User: The target is a NUDIX domain-containing protein from Streptomyces, possibly just one domain: METTHRPAARVICLDAAQRLLLLRWRDPFDGTWLWEPPGGGIEPGETPLAAARRELGEETGLDPAAVPDQSVPVDRDVQWNSKRYIGTEHFFVARFADE

The starting binder is a nanobody, numbered sequentially along its chain: QVQLQESGGGLVQAGGSLRLSCAASERTVRILILGWFRQAPGREREFLAQIAVVSDRTYYAESVKDRTTISRDNAKNTVYLEMNNLNADDTGIYFCAARAMPTGGFLVVDEYWGQGTQVTVSS

Backbone model:
């Protein structure tokens, strides 16, 4: 199994009622579903905050400025599409008004 | 529930332009993003452009950004793709896509796809 080092940033998005926003992805290898907050890999030269804001806008259209510069690093080891992804993922929290 | 209907495909001469439109209709969901992808025979589906419905923020694939424009009608729910200076590598099926979530609060963002429209670039 191929192993890839993939640092990433994720945004826990909460509405006023504390509901969480998730995306779901189907593994093309085994057909199972992965459920994740908005986010993705950090590009070369990109800070975790910049990556979190970019991914939020790209994946959901929500306002990137809602992401404050405060995160929690989490080391992850995840299998996807017959590959192993390891690395630190930075989790941010963004809060949105109702709607 | 999103239904997407593309139009504007067909035969185009090399060096010419394409102009596609996509009418969206949704029920019980709120569209967040509208976008365009394409798929050439034997290749994977390729992202081209997207536009966020509330902010009109756009994103483009690097490979086409210099000749591509995505826009949206102010009457909403119709998205357009314009691409100039076409060549044979632009031949393929062009798909409209949407990302949407249920009305009433945060939950899950799902993807929706149109049936696609064929664009063929003649040499």
């Amino acid at each position: 199994m191929e192993t890839t080092h993939r640092p990433a940033a994720r945004v826990i998005c909460l509405d006023a009622a504390q509901r969480l926003l998730l995306l779901r992805w189907r593994d093309p290898f085994d057909g199972t579903w992965l459920w994740e907050p908005p986010g993705g890999g950090i590009e070369p030269g990109e800070t975790p905050l910049a990556a979190a804001r970019r991914e939020l806008g790209e994946e959901t259209g929500l306002d990137p400025a809602a992401v404050p510069d405060q995160s929690v690093p989490v080391d992850r080891d995840v299998q996807w599409n017959s590959k192993r992804y390891i690395g630190t993922e930075h989790f941010f929290v963004a809060r949105f008004a109702d709607e | 529930q999103v239904q997407l209907q593309e139009s504007g495909g067909g035969l185009v001469q090399a060096g010419g332009s394409l102009r596609l439109s996509c009418a969206a209709s949704e029920r019980t969901v709120r569209i967040l993003i509208l976008g365009w992808f394409r798929q050439a025979p034997g290749r994977e589906r390729e992202f081209l452009a997207q536009i966020a419905v509330v902010s009109d923020r756009t994103y483009y694939a690097e490979s086409v950004k210099d000749r591509t424009t995505i826009s949206r009608d102010n009457a909403k729910n119709t998205v357009y793709l314009e691409m100039n200076n076409l060549n044979a590598d632009d031949t393929g099926i062009y798909f409209c896509a949407a990302r949407a979530m249920p009305t009433g609060g945060f939950l899950v963002v799902d993807e929706y796809w149109g049936q696609g429209t064929q664009v063929t670039v003649s040499s």

Where do they meet?

Model: The nanobody's CDR3 lies along the target's strands around Leu21 to Arg24, while CDR1 and CDR2 face the target's Gly57 to Pro64. All structures and binding outcomes here are computed rather than measured.

User: What if the binder has tyrosine in place of Gln50, valine in place of Phe106 and methionine in place of Glu111?

Model: The design is predicted to bind far worse, with no reliable pose. Originally, Gln50 hydrogen-bonds to the target's Glu58 backbone, Phe106 nestles among the target's Cys13, Leu21, Phe96 and neighbors, and Glu111 makes no lasting contact. Valine may underfill that largely hydrophobic pocket.

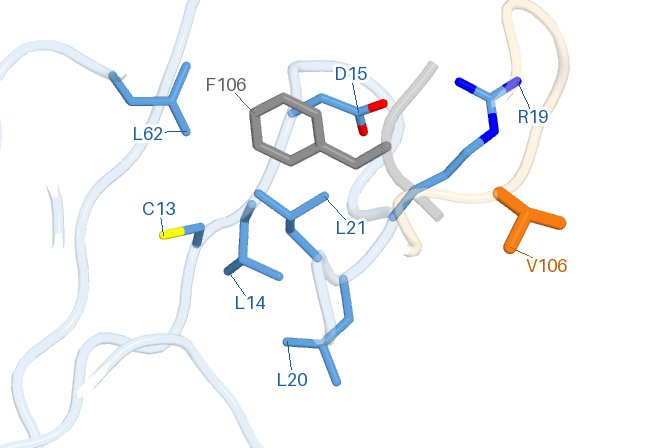
Valine (orange) in place of Phe106 (gray), overlaid on the earlier pose near target Cys13 and Leu21 (blue). Here and below, any dashes link polar atoms that lie close in one sampled model; the text counts only contacts that most of the models share.

User: Isoleucine in place of Arg57, and histidine in place of Phe106?

Model: This is a much poorer predicted binder, with an uncertain placement. Arg57 normally rests against the target's Pro64. Histidine keeps a ring at 106, but perhaps too polar a one.

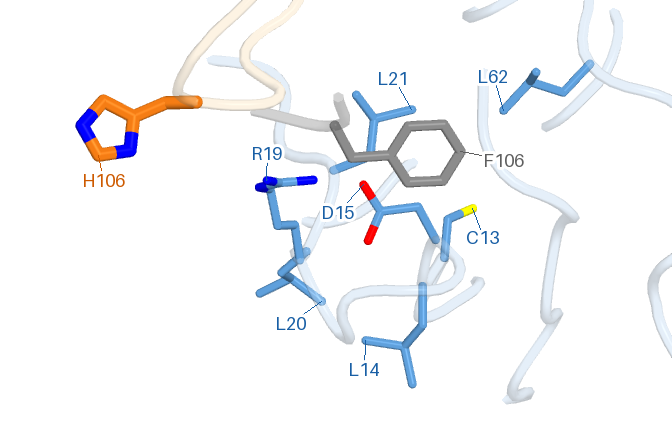
Histidine in place of Phe106, overlaid on the earlier pose near target Cys13 and Leu21.

User: Phenylalanine in place of Leu32, and leucine in place of Ile33?

Model: Binding is far less likely, by the model, and no dependable pose emerges. Both original CDR1 residues touch the target's Thr60, and Ile33 also meets Gly61. The replacements remain hydrophobic, so shape may matter here.

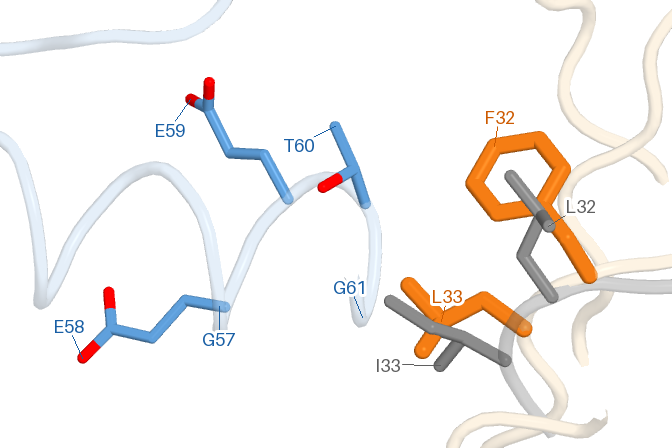
Phenylalanine and leucine in place of Leu32 and Ile33, near target Thr60 and Gly61.

User: Asparagine in place of both Thr28 and Ser55, and glycine in place of Leu107?

Model: The modelled interaction gets stronger, making this the current lead. Positions 28 and 55 make no lasting contact, and 107 keeps its backbone hydrogen bond to the target's Leu22. Glycine's flexibility might ease that pairing, but the contacts don't explain the gain.

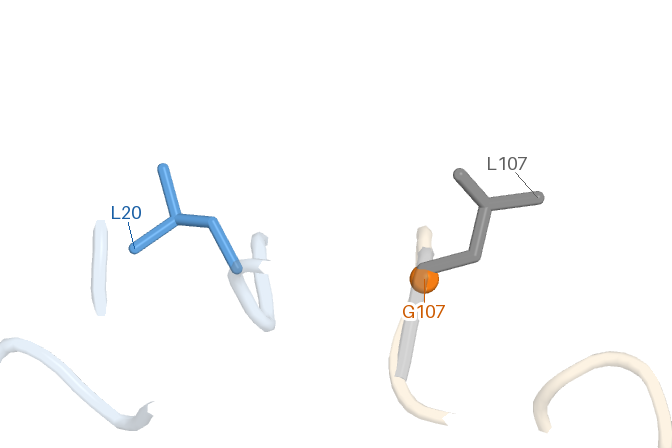
Glycine in place of Leu107, near target Leu20.

User: Glutamine in place of Arg30, leucine in place of Gly107 and glutamate in place of Asp110?

Model: That is computed to be unfavorable against the current lead. Position 30 loses a faint contact with the target's Glu99, while the backbone bond to its Leu22 and the salt bridge from 110 to its Arg24 survive. The cause is unclear.

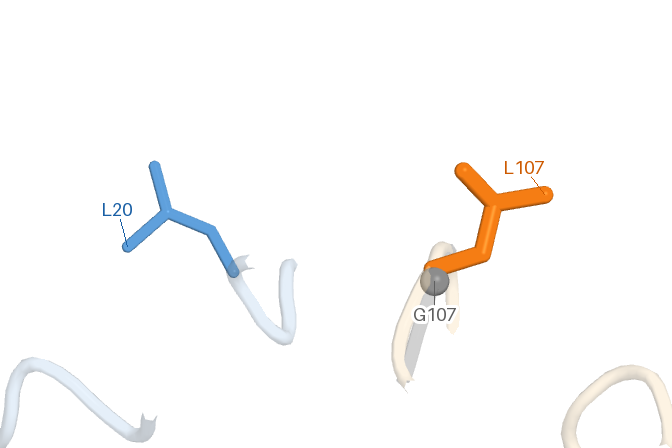
Leucine in place of Gly107, near target Leu20.

User: Leucine in place of Tyr59, and valine in place of Phe106?

Model: It is predicted to bind far worse and finds no trustworthy pose. The ring against the target's Glu58 and the ring in the pocket both give way to smaller side chains, plausibly weakening both parts of the site.

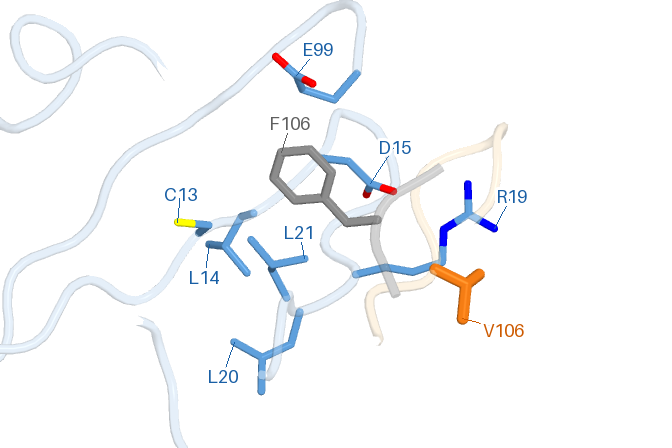
Valine in place of Phe106, near target Cys13, Asp15 and Leu21.

User: Alanine in place of Val54, and serine in place of Thr103?

Model: This is a better predicted binder and becomes the current lead. Position 54 gives up a glancing contact with the target's Gly61, and 103 has no lasting contact either way, leaving the gain unexplained.

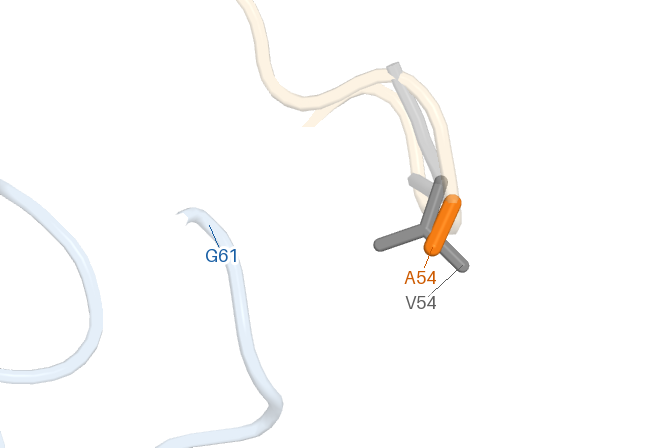
Alanine in place of Val54, near target Gly61.

User: Glutamate in place of Arg99, and leucine in place of Phe106?

Model: The modelled interaction gets much weaker, with no convincing pose. The binder's Arg99 normally hydrogen-bonds to the target's Glu59 backbone. Glutamate cannot donate that bond and may be repelled by this acidic stretch, while leucine removes the pocket's ring.

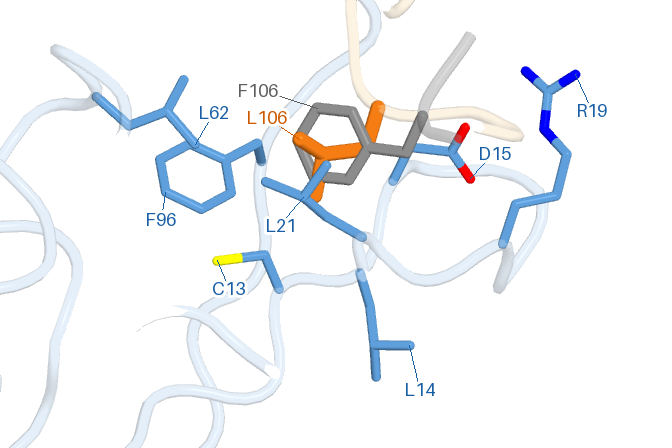
Leucine in place of Phe106, near target Cys13, Leu21 and Phe96.

User: Leucine in place of Arg57, and isoleucine in place of Phe106?

Model: The pair is computed to be strongly unfavorable. Leucine still meets the target's Pro64, and isoleucine keeps most pocket contacts, though not Arg19. The binder's Ile33 also loses the target's Glu59, and Val108 loses Arg24, suggesting a looser fit overall.

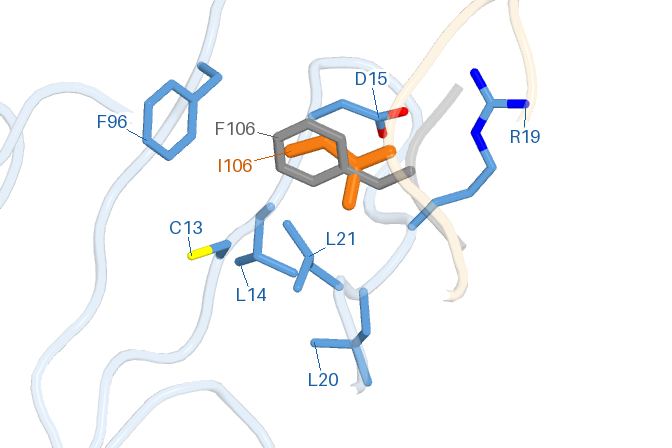
Isoleucine in place of Phe106, near target Cys13, Leu21 and Phe96.

User: Aspartate in place of Tyr59, and leucine in place of Gly104?

Model: It is less likely to bind, by the model. Aspartate puts a like charge beside the target's Glu58, which probably repels it, and 104 trades a backbone hydrogen bond to the target's Arg19 for a light touch. Arg30's salt bridge to the target's Glu99 also disappears.

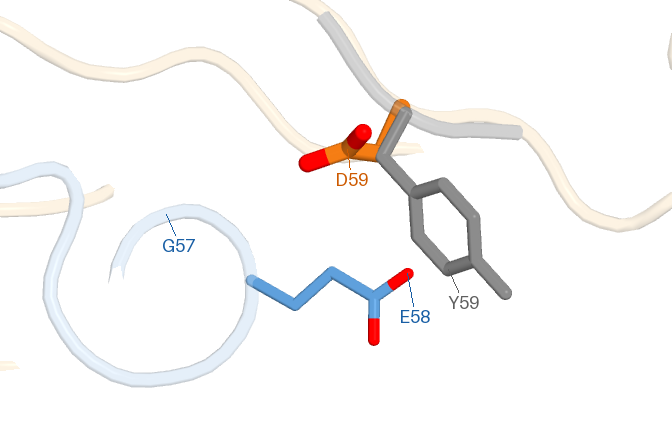
Aspartate in place of Tyr59, near target Gly57 and Glu58.

User: Phenylalanine in place of Gly107, and glycine in place of Asp110?

Model: The design is predicted to bind worse. Position 107 keeps the current lead's backbone bonds to the target's Leu20 and Leu22. However, the target's Arg24 loses both its salt bridge and its contact with the binder's Val108, a plausible cause.

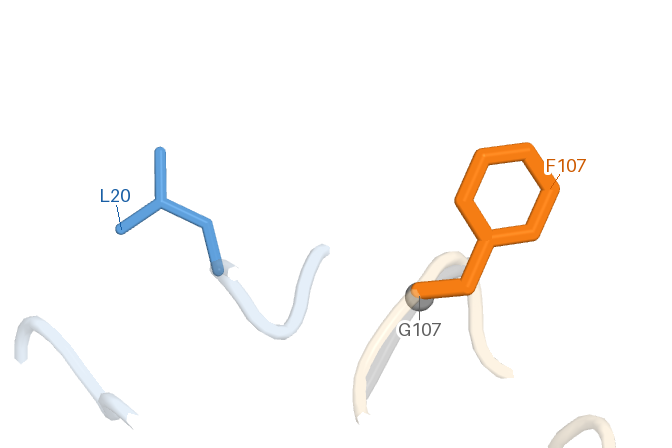
Phenylalanine in place of Gly107, near target Leu20.

User: Asparagine in place of Tyr59, and isoleucine in place of Gly107?

Model: This makes a far poorer predicted binder. Asparagine loses tyrosine's contact with the target's Glu58, and 107 loses its bond to the target's Leu20. The binder's Ala52 and Arg57 also leave the target's Gly61 and Pro64, so CDR2 appears to loosen.

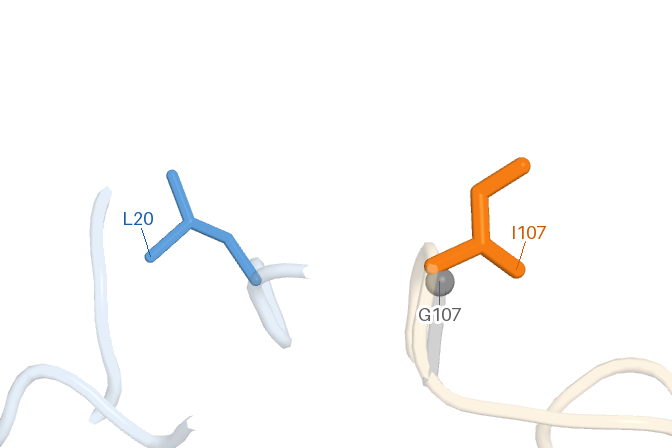
Isoleucine in place of Gly107, near target Leu20.

User: Valine in place of both Ala52 and Phe106, and leucine in place of Gly107?

Model: Binding is much less likely, by the model, and the pose is unresolved. Added bulk at 52 may crowd the target's Gly61, while CDR3 loses both its pocket ring and the flexible glycine beside it.

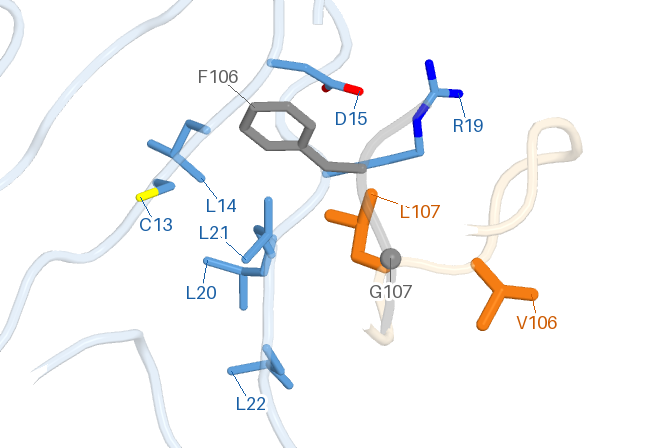
Valine and leucine in place of Phe106 and Gly107, overlaid on the earlier pose near target Cys13, Leu21 and Leu22.

User: Lysine in place of Ile33, leucine in place of Gly107 and threonine in place of Val108?

Model: The modelled interaction weakens sharply, leaving no credible pose. In the current lead, Ile33 covers the target's Glu59 to Gly61, and Val108 lies against its Arg24 and Trp35. Polar replacements may suit these close contacts poorly, though the change at 107 could contribute.

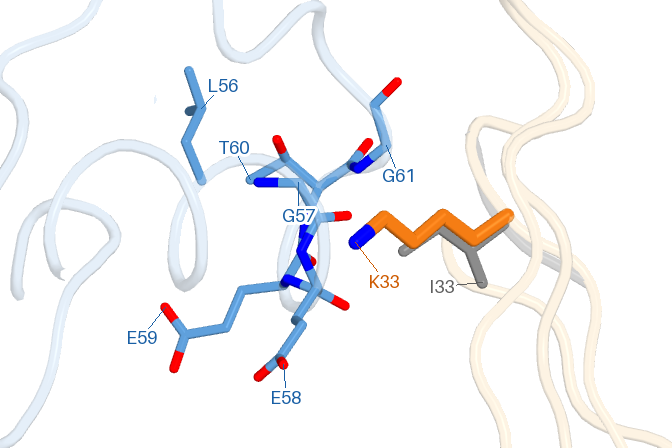
Lysine in place of Ile33, overlaid on the earlier pose near target Glu59, Thr60 and Gly61.

User: Lysine in place of Gly104, and leucine in place of Phe106?

Model: It is predicted to bind worse. Position 104 loses its hydrogen bond and only grazes the target's Arg19 and Glu99. Leucine stays in the pocket but misses the target's Leu20 and Phe96, suggesting it fills the space less well.

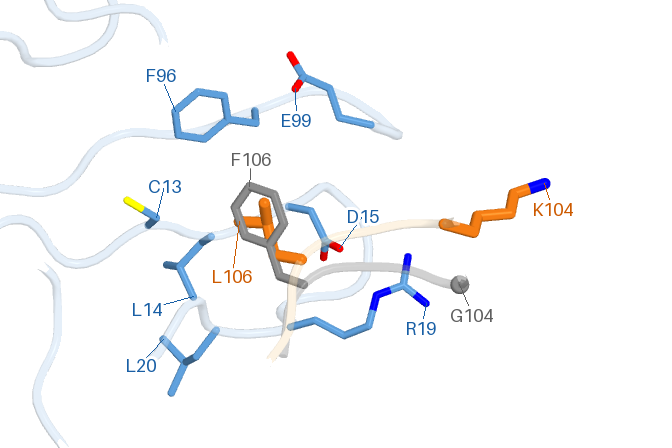
Lysine and leucine in place of Gly104 and Phe106, near target Arg19, Phe96 and Glu99.

User: Asparagine in place of Gln50, and methionine in place of Gly107?

Model: These substitutions are computed to be unfavorable. Asparagine keeps the bond to the target's Glu58, but 107 loses its bond to the target's Leu20. CDR3 gains contacts elsewhere, while the binder's Leu32, Ile33 and Ala52 lose contacts at the target's Thr60 and Gly61. The shorter side chain at 50 may shift the fit.

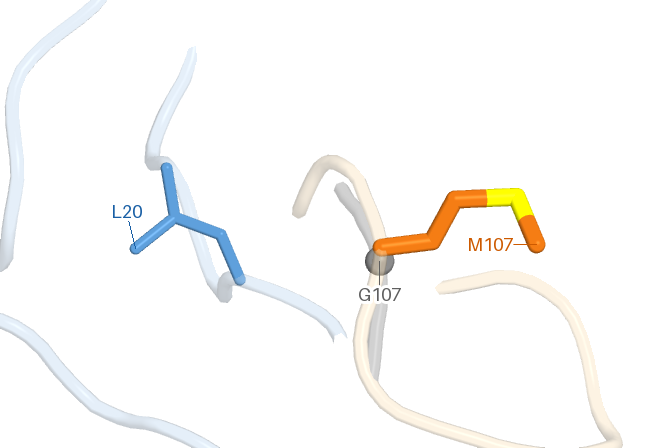
Methionine in place of Gly107, near target Leu20.

User: Serine in place of Asn55, and isoleucine in place of Met101?

Model: The design is more likely to bind, by the model, and becomes the current lead. The restored serine drops a faint contact with the target's Gly61, and isoleucine brushes the target's Leu21 just as methionine does. The contacts offer no clear reason.

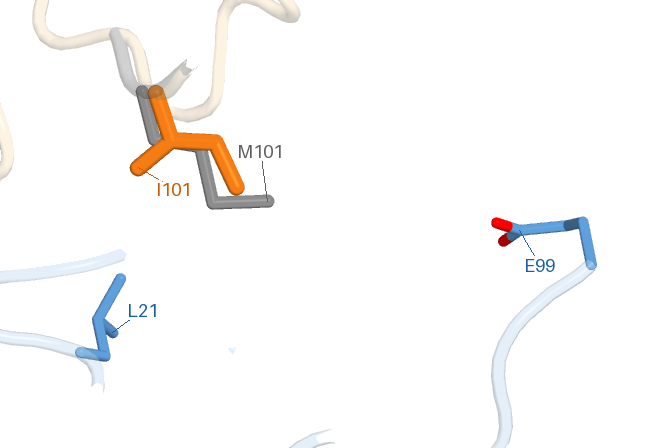
Isoleucine in place of Met101, near target Leu21 and Glu99.

User: Which design is best overall?

Model: That last one, which is predicted to bind far better than the start, with a confidently modelled interface. It carries Asn28, Ala54, Ile101, Ser103 and Gly107: QVQLQESGGGLVQAGGSLRLSCAASERNVRILILGWFRQAPGREREFLAQIAVASDRTYYAESVKDRTTISRDNAKNTVYLEMNNLNADDTGIYFCAARAIPSGGFGVVDEYWGQGTQVTVSS

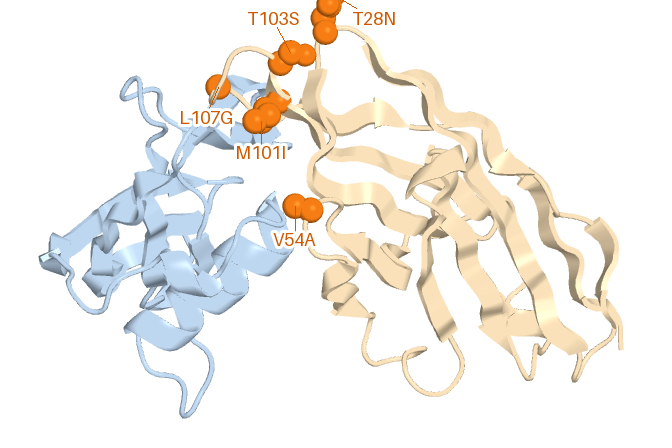
The final complex, with the target pale blue, the binder pale orange and side chains that differ from the start as orange spheres.

User: What does this target want from a binder?

Model: Substitutions always come in groups here, so individual roles are inferred. In CDR3, the predictions favor phenylalanine at 106 for the hydrophobic pocket, with Gly107 and Val109 pairing backbones with the target's Leu22. They also favor a nonpolar Val108 against the target's Trp35 and an acidic residue at 110 opposite its Arg24.

Along the target's Glu58 to Pro64, they favor the hydrogen-bond donors Gln50 and Arg99, hydrophobic Leu32 and Ile33, small Ala52, aromatic Tyr59 and Arg57. The binder's Arg30 complements the target's Glu99.

They disfavor designs with a smaller or polar residue at 106, bulk at 104 or 107, or negative charge facing the target's Glu58 and Glu59. The predicted gains come from changes at the margins and from glycine at 107, with the main contacting side chains left intact.